Client: The target is an EexN family lipoprotein from Enterobacterales, with this sequence: MKKSIYLISAVVLAISITACKEQKSEAWYKDHPTETYNTYSDCLKSGESSDNCEFSYRAAKMFARSDNPEISNKFTELFNKKDEIRKQLTN

The starting binder is a nanobody: QVQLQESGGGSVQAGGSLRLSCVASGSISSFAFLDWYRQAPGKQRELVAGIDSYDDTVYGDFVKGRFTISRDNAKNTVYLQMDSLKPEDTAVYYCAAIENLGGGTFPRYWGHGTQVTVSS

Structure prediction before any mutation:
Amino acid sequence: MKKSIYLISAVVLAISITACKEQKSEAWYKDHPTETYNTYSDCLKSGESSDNCEFSYRAAKMFARSDNPEISNKFTELFNKKDEIRKQLTN
Amino acid sequence: QVQLQESGGGSVQAGGSLRLSCVASGSISSFAFLDWYRQAPGKQRELVAGIDSYDDTVYGDFVKGRFTISRDNAKNTVYLQMDSLKPEDTAVYYCAAIENLGGGTFPRYWGHGTQVTVSS
């Protein structure tokens, strides 16, 4: 019973460890404003450092300059939140 | 109310360099971005380079390291250094300022543009 319970727990942990987020390119993020916003917003909250965070950040900078004001205003506000966090750390 | 004036445009041969300047005047409470755009005849306006209030920069993919944006806050001026110019860089270059009024309001102001012409 102990051995079987441990083996089941080890299998569950191994499955969880191997579950990784799909990696996306910078070019992909530049075509996907909603996912770029969600990914970069999550990266800001968590402090995560990954290729998805770097690529979504680069794409977000472009979306802040979009011709669509709904998109550009949304991303510009997101960057203002980032800058306020940095200002707090330097006070 | 922000007023923007570009300068430094002109004609140059391919491989040459130009430095554009944009002076901001009038009252501005805070800016989110100071950007350069360009528009060639028959094409849509496109981002060339942008800089925020913390000197974080962005460049259009076509720039490929040839252009550098910078600013001088004491002079209320943003610069675009353009090196290794190509005939396809021929366009009117516009300065833009995005003000941060707070509360999610970001008015955008445009300069009158400066012509850059690159001959082969």
């Amino acid at each position: 019973m102990k051995k079987s319970i441990y083996l089941i727990s080890a299998v569950v942990l191994a499955i969880s460890i191997t579950a990784c987020k799909e990696q996306k390119s910078e070019a992909w993020y530049k075509d996907h404003p909603t996912e770029t916003y969600n990914t970069y917003s999550d990266c800001l909250k968590s402090g995560e450092s990954s290729d998805n965070c770097e690529f979504s950040y680069r794409a977000a900078k472009m979306f802040a300059r979009s011709d669509n004001p709904e998109i550009s205003n949304k991303f510009t506000e997101l960057f203002n939140k980032k800058d306020e966090i940095r200002k707090q750390l330097t006070n | 109310q922000v007023q923007l004036q570009e300068s430094g445009g002109g004609s140059v041969q391919a491989g040459g360099s130009l430095r554009l300047s944009c002076v901001a005047s009038g009252s501005i409470s805070s800016f989110a971005f100071l950007d350069w755009y360009r528009q060639a005849p028959g094409k849509q306006r496109e981002l060339v380079a942008g800089i925020d209030s913390y000197d974080d920069t962005v460049y259009g993919d076509f720039v490929k390291g040839r252009f550098t944006i910078s600013r001088d806050n004491a002079k209320n001026t943003v610069y675009l250094q353009m090196d290794s110019l190509k005939p396809e860089d021929t366009a009117v270059y516009y300065c833009a300022a995005i003000e941060n009024l707070g509360g999610g309001t970001f008015p955008r102001y445009w300069g009158h543009g400066t012509q850059v012409t690159v001959s082969s």

How does it sit on the target?

Consultant: The structures are computer models, and every effect on binding is predicted from them, not measured. Numbering runs sequentially along each chain, not by an antibody scheme.

The nanobody lies against a mostly helical surface. Target R65 forms a salt bridge with binder D35 and is surrounded by binder F33, Y37, L47 and V58. In CDR2, D56 pairs with target K61 and K82, while Y54 rests on target D83 and K87. In CDR3, F106 lies along target N73, T76, E77 and N80. This design is the reference, and each mutant builds on the reference, which changes only when a mutant improves on it.

Client: What about D to P at position 52 with S to T at position 53, both in CDR2?

Consultant: That is expected to hurt badly. Binder D52 sits near the like-charged target D83, which S53 only grazes. Removing that charge looks attractive, but the mutant cannot be placed reliably. Proline may distort the loop, though its effect cannot be separated from the threonine's.

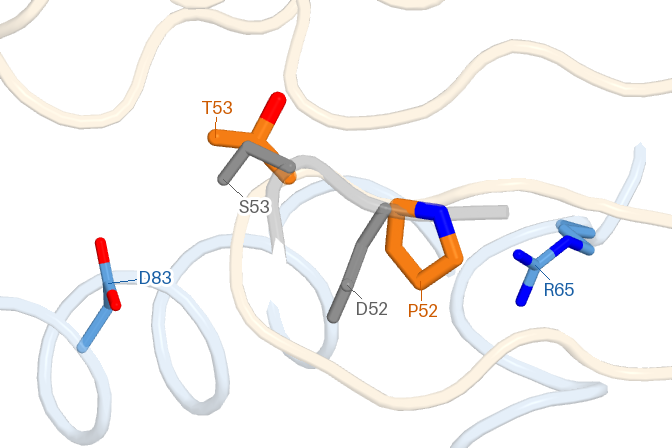
D to P at position 52 and S to T at position 53 near target R65 and D83, with old side chains gray, new ones orange and target residues blue. Throughout, dashed lines are the polar contacts of just the one model drawn; the description keeps to bonds found in a majority of the models.

Client: And Y to R at position 59, in CDR2?

Consultant: The model expects essentially no difference, so the reference stays. The tyrosine only brushes target M62, and arginine finds no lasting partner, which suggests this side chain is peripheral.

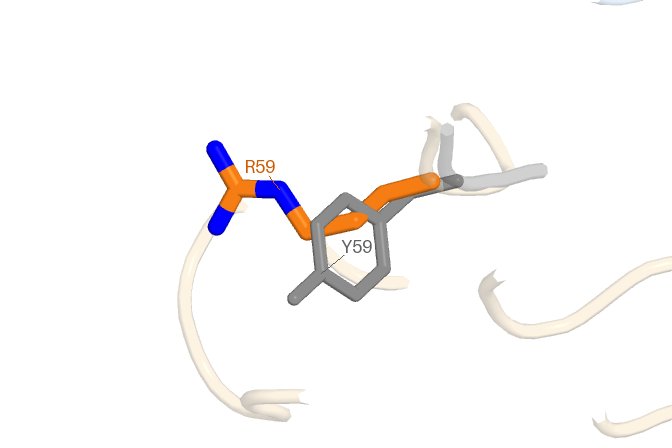
Y to R at position 59, with no target residue near enough to draw.

Client: How about Y to G at position 54 with F to M at position 106?

Consultant: This mutant is less likely to bind, by the model. Glycine gives up the tyrosine's contact with target D83 and K87. Methionine keeps only T76 from the target patch that phenylalanine covers. Both substitutions remove a broad ring, so either could be responsible.

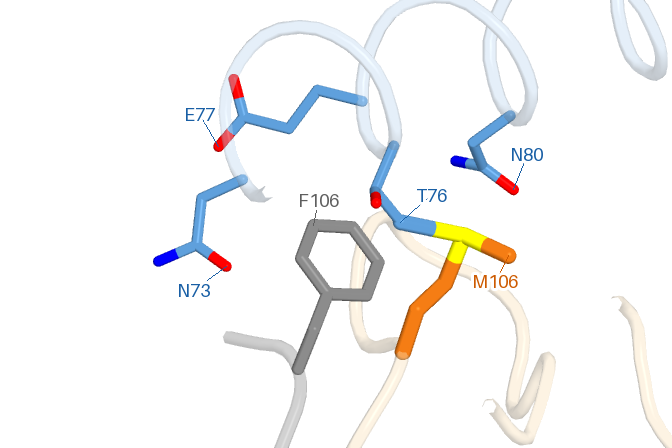
F to M at position 106, with target N73, T76, E77 and N80.

Client: What of D to E at position 56, with G to Y at position 104 in CDR3?

Consultant: Together they are expected to hurt. Glutamate keeps the hydrogen bond to target Y57 and the bridge to K82, but loses K61. The tyrosine settles against target E77, which glycine hardly reaches, yet binder V58 loses target M62 and binder D61 loses target K30. The larger side chains may shift the whole fit.

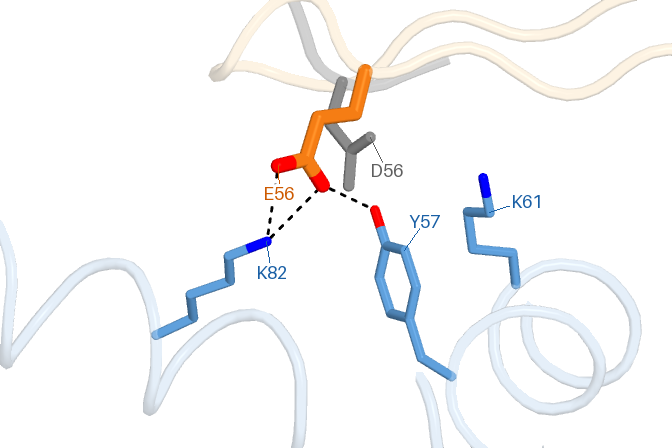
D to E at position 56, with target Y57, K61 and K82.

Client: Take I to T at position 51, in CDR2, and R to M at position 108, in CDR3.

Consultant: By the model, binding becomes less likely. Position 51 goes from skimming target R65 to making a backbone hydrogen bond with it, while methionine loses the arginine's faint contact with target A64 and S72. These small changes do not clearly explain the result.

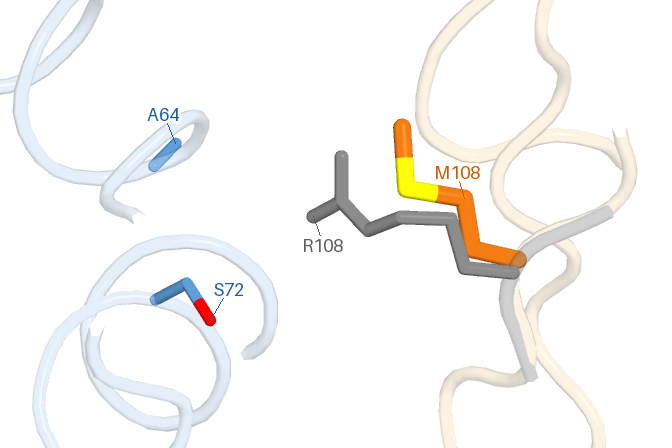
R to M at position 108, with target A64 and S72.

Client: And Y to E at position 54 with F to L at position 106?

Consultant: The pair is expected to hurt severely, and no dependable arrangement emerges. Glutamate would put negative charge where the tyrosine meets target D83. Leucine, although hydrophobic, may cover less of the helix around target T76 than a flat ring does.

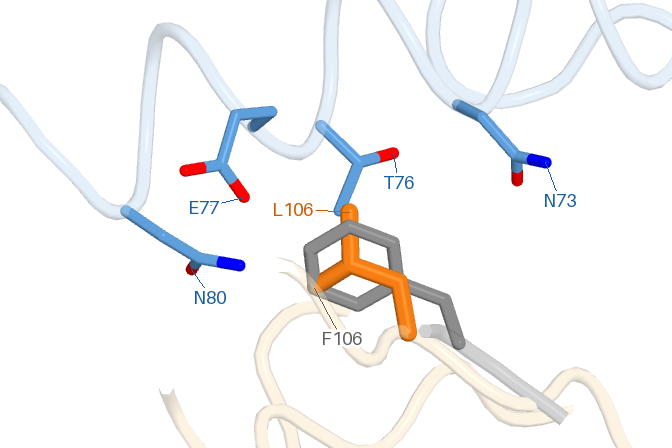
F to L at position 106, with target N73, T76, E77 and N80.

Client: What about D to W at position 35, in CDR1, and T to F at position 57, in CDR2?

Consultant: The model makes this mutant far less likely to bind. In the reference, D35 pairs with target R65, and T57 has a backbone hydrogen bond to target K61. The mutant's placement is uncertain, so crowding by either large ring is only an inference.

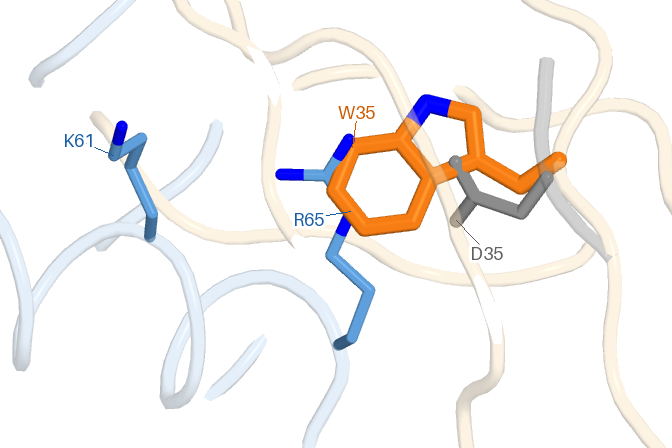
D to W at position 35, overlaid on the reference pose, with target K61 and R65.

Client: How does D to N at position 56 fare with G to F at position 104?

Consultant: It is expected to hurt a great deal, leaving no trustworthy pose. Asparagine has the aspartate's size but lacks the charge that attracts target K61 and K82. Replacing the glycine near target E77 may also restrict CDR3.

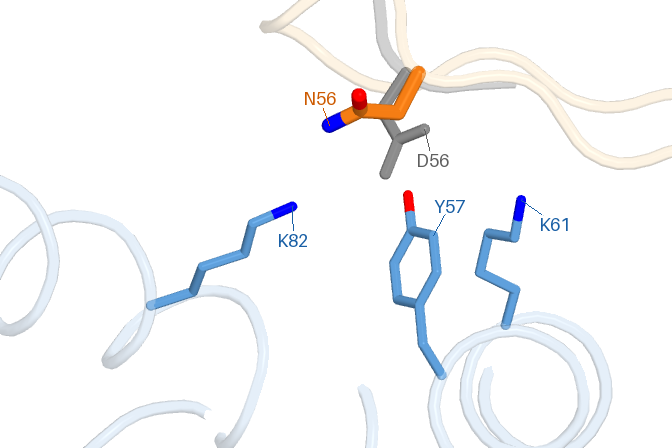
D to N at position 56, with target Y57, K61 and K82.

Client: And D to Y at position 56 with F to Y at position 106?

Consultant: Binding is less likely, by the model, although the new contacts are too uncertain to describe. Tyrosine at 56 cannot replace the salt bridges to target K61 and K82. At 106 the ring survives, but its added hydroxyl may need room against the target helix.

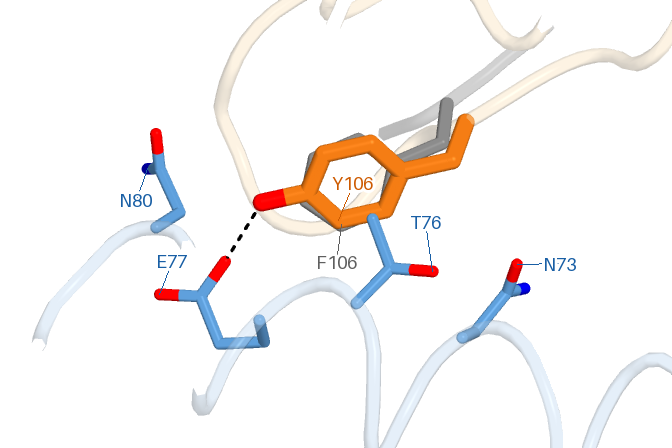
F to Y at position 106, with target N73, T76, E77 and N80.

Client: What about D to N at position 35?

Consultant: That substitution is expected to help, and the mutant becomes the reference. Asparagine still lies against target R65, with a hydrogen bond replacing the salt bridge. Elsewhere, binder R45 gains a salt bridge to target D67, and binder R108 gains hydrogen bonds to target S72 and the S66 backbone. A neutral group of similar size may let the neighbouring surfaces settle together.

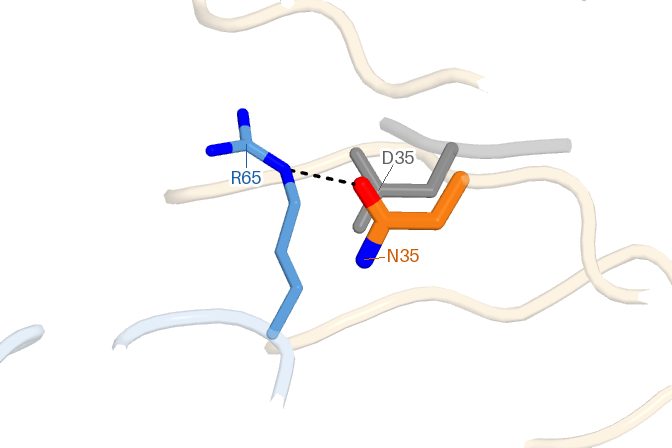
D to N at position 35, with target R65.

Client: Then Y to F at position 59 with R to F at position 108?

Consultant: Those are expected to hurt. Position 59 remains marginal beside target M62. Phenylalanine at 108 leans on target S72 but cannot make the arginine's hydrogen bonds to S72 and the S66 backbone, which is plausibly the cost.

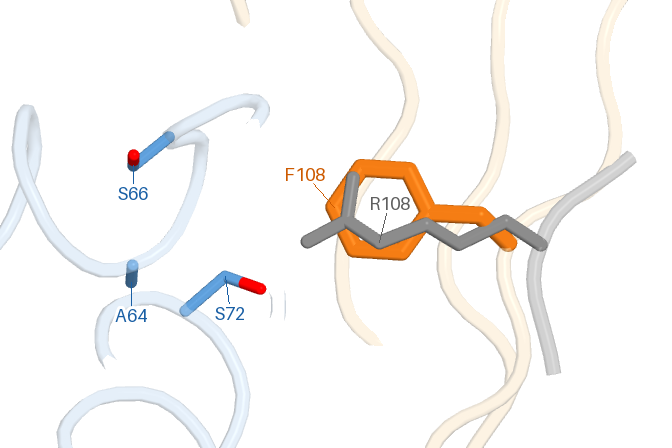
R to F at position 108, with target A64, S66 and S72.

Client: How about Y to G at position 54 with G to S at position 104?

Consultant: This mutant is much less likely to bind, by the model. Serine gains a hydrogen bond to target E77, but glycine abandons target D83 and R86, where the tyrosine rests in this reference. The new bond apparently cannot make up for the missing ring.

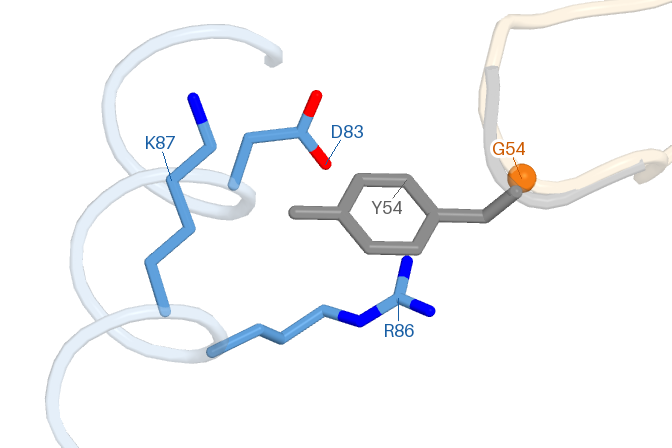
Y to G at position 54, with target D83, R86 and K87.

Client: And T to F at position 57, with N to D at position 100 in CDR3?

Consultant: The combination is expected to hurt greatly, and the model cannot settle on a pose. Binder T57 has its backbone bond to target K61, and binder N100 hydrogen bonds to target N80. Bulk at 57 could disturb the former, while aspartate's lack of a side-chain donor could break the latter.

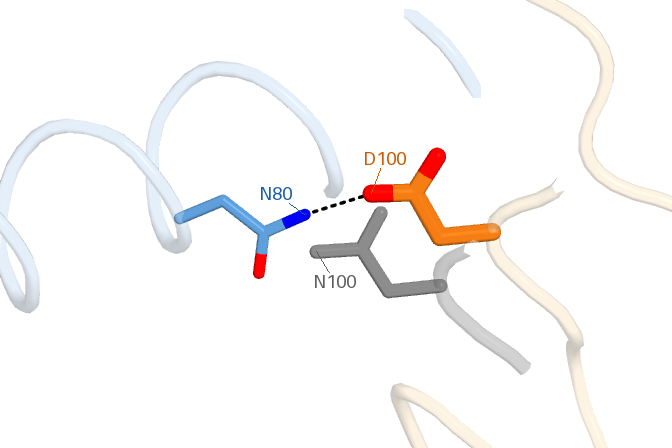
N to D at position 100, with target N80.

Client: What of I to R at position 51 with D to Y at position 56?

Consultant: By the model, binding is far less likely, with no reliable placement. Arginine adds positive charge near target R65, and tyrosine removes the acid that engages target Y57 and K61. Both seem poorly matched to this basic patch.

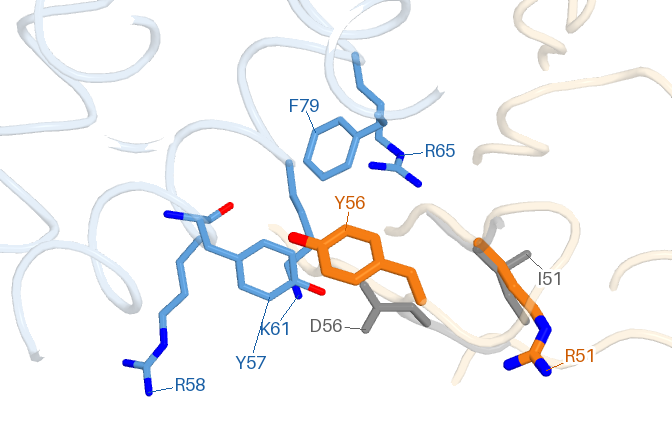
I to R at position 51 and D to Y at position 56, overlaid on the reference pose, with target Y57, R58, K61, R65 and F79.

Client: And T to Y at position 57?

Consultant: Even alone, that is expected to hurt badly. The threonine's bond to target K61 involves backbone, so it does not directly explain this, and the mutant has no convincing pose. Both mutants with phenylalanine here fare similarly, suggesting that a ring disrupts the local shape of CDR2.

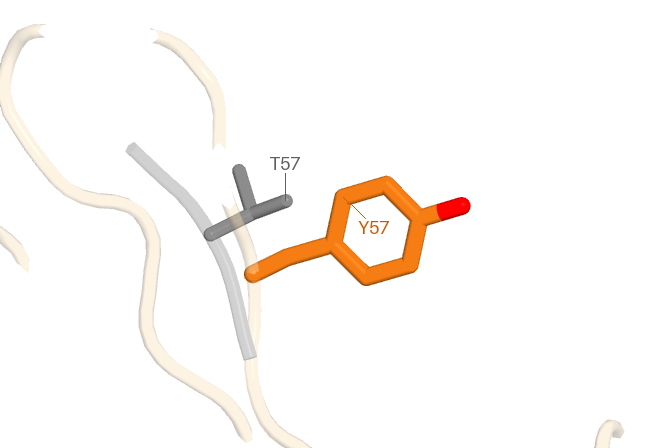
T to Y at binder position 57, with no target residue near enough to draw.

Client: What about Y to W at position 54, with I to T at position 98 in CDR3?

Consultant: The model finds this mutant more likely to bind, so both substitutions enter the reference. Tryptophan stays against target R86 and now hydrogen bonds to D83, plausibly through its ring NH. Threonine keeps a light touch on target T76 but leaves A64.

Meanwhile, binder D56 trades target Y57 and K61 for a salt bridge to R86, and binder R108 loses its bond to target S72. Neither substitution can take the credit alone.

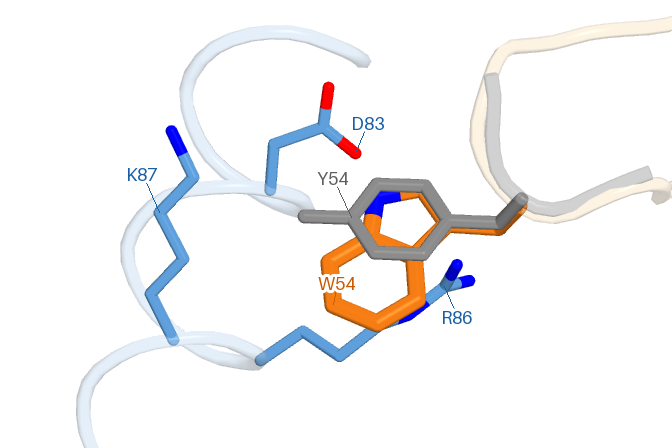
Y to W at position 54, with target D83, R86 and K87.

Client: And A to K at position 32, in CDR1, with I to M at position 51?

Consultant: They are expected to help, and both are carried forward. Alanine has no stable target contact, whereas lysine stretches along target T76 and F79, hydrogen bonds to N80 and the F79 backbone, and forms a salt bridge with D83. Its hydrocarbon stem and charged tip appear to suit that mixed surface.

Position 51 gains a backbone hydrogen bond to target R65, so the benefit may be shared. Binder W54 also reaches target K87 and binder D56 recovers target Y57, although binder D52 is again near target D83.

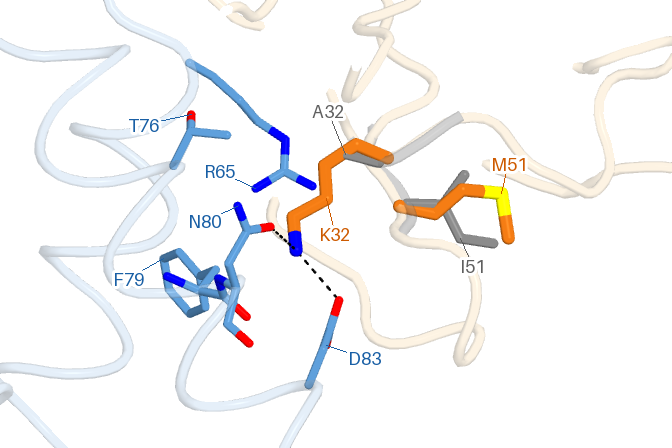
A to K at position 32 and I to M at position 51, with target R65, T76, F79, N80 and D83.

Client: How about D to P at position 52 with F to S at position 106?

Consultant: That mutant is far less likely to bind, by the model, and its pose is unresolved. Proline removes the like charge beside target D83, but also the salt bridge that D52 now makes with target R86. Serine is probably too small to cover the phenylalanine's patch.

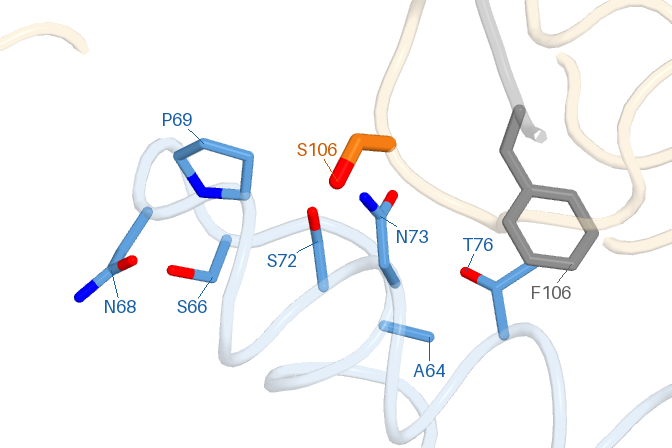
F to S at position 106, overlaid on the reference pose, with target residues including S72, N73 and T76.

Client: Which design comes out best overall?

Consultant: The one carrying K32, N35, M51, W54 and T98: QVQLQESGGGSVQAGGSLRLSCVASGSISSFKFLNWYRQAPGKQRELVAGMDSWDDTVYGDFVKGRFTISRDNAKNTVYLQMDSLKPEDTAVYYCAATENLGGGTFPRYWGHGTQVTVSS

By the model, it is far more likely to bind than the starting design, and its interface is predicted with confidence.

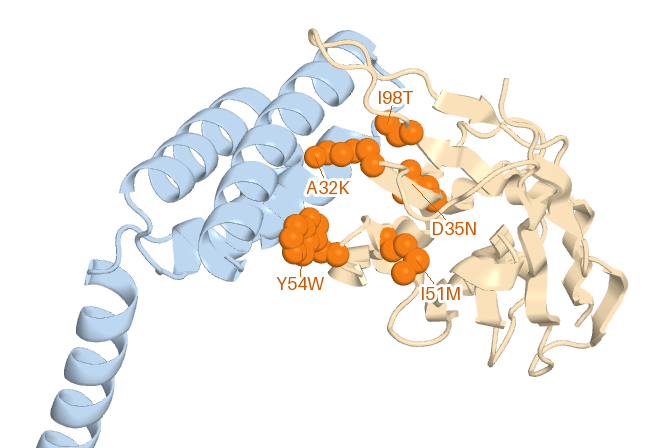
The whole final complex, with the target pale blue, the binder pale orange and side chains that differ from the start as orange spheres.

Client: So what does this target want from a binder?

Consultant: The predictions favor enclosing target R65 with binder F33, L47 and V58, alongside a small, neutral hydrogen-bonding side chain at 35. Along the target helix from N73 to K87, they favor lysine at binder position 32, a broad ring at 54 and phenylalanine at 106. They also favor keeping binder D56 for target K61 and R86, and binder R108 for the target loop at S66 and D67. Apart from position 35, these preferences rest on modelled contacts and paired substitutions.

The predictions argue most directly against an aromatic ring at binder position 57. More tentatively, avoid proline at 52, bulk at 35, replacing the glycine at 104, lengthening or neutralizing the acid at 56, and removing the rings at 54 and 106.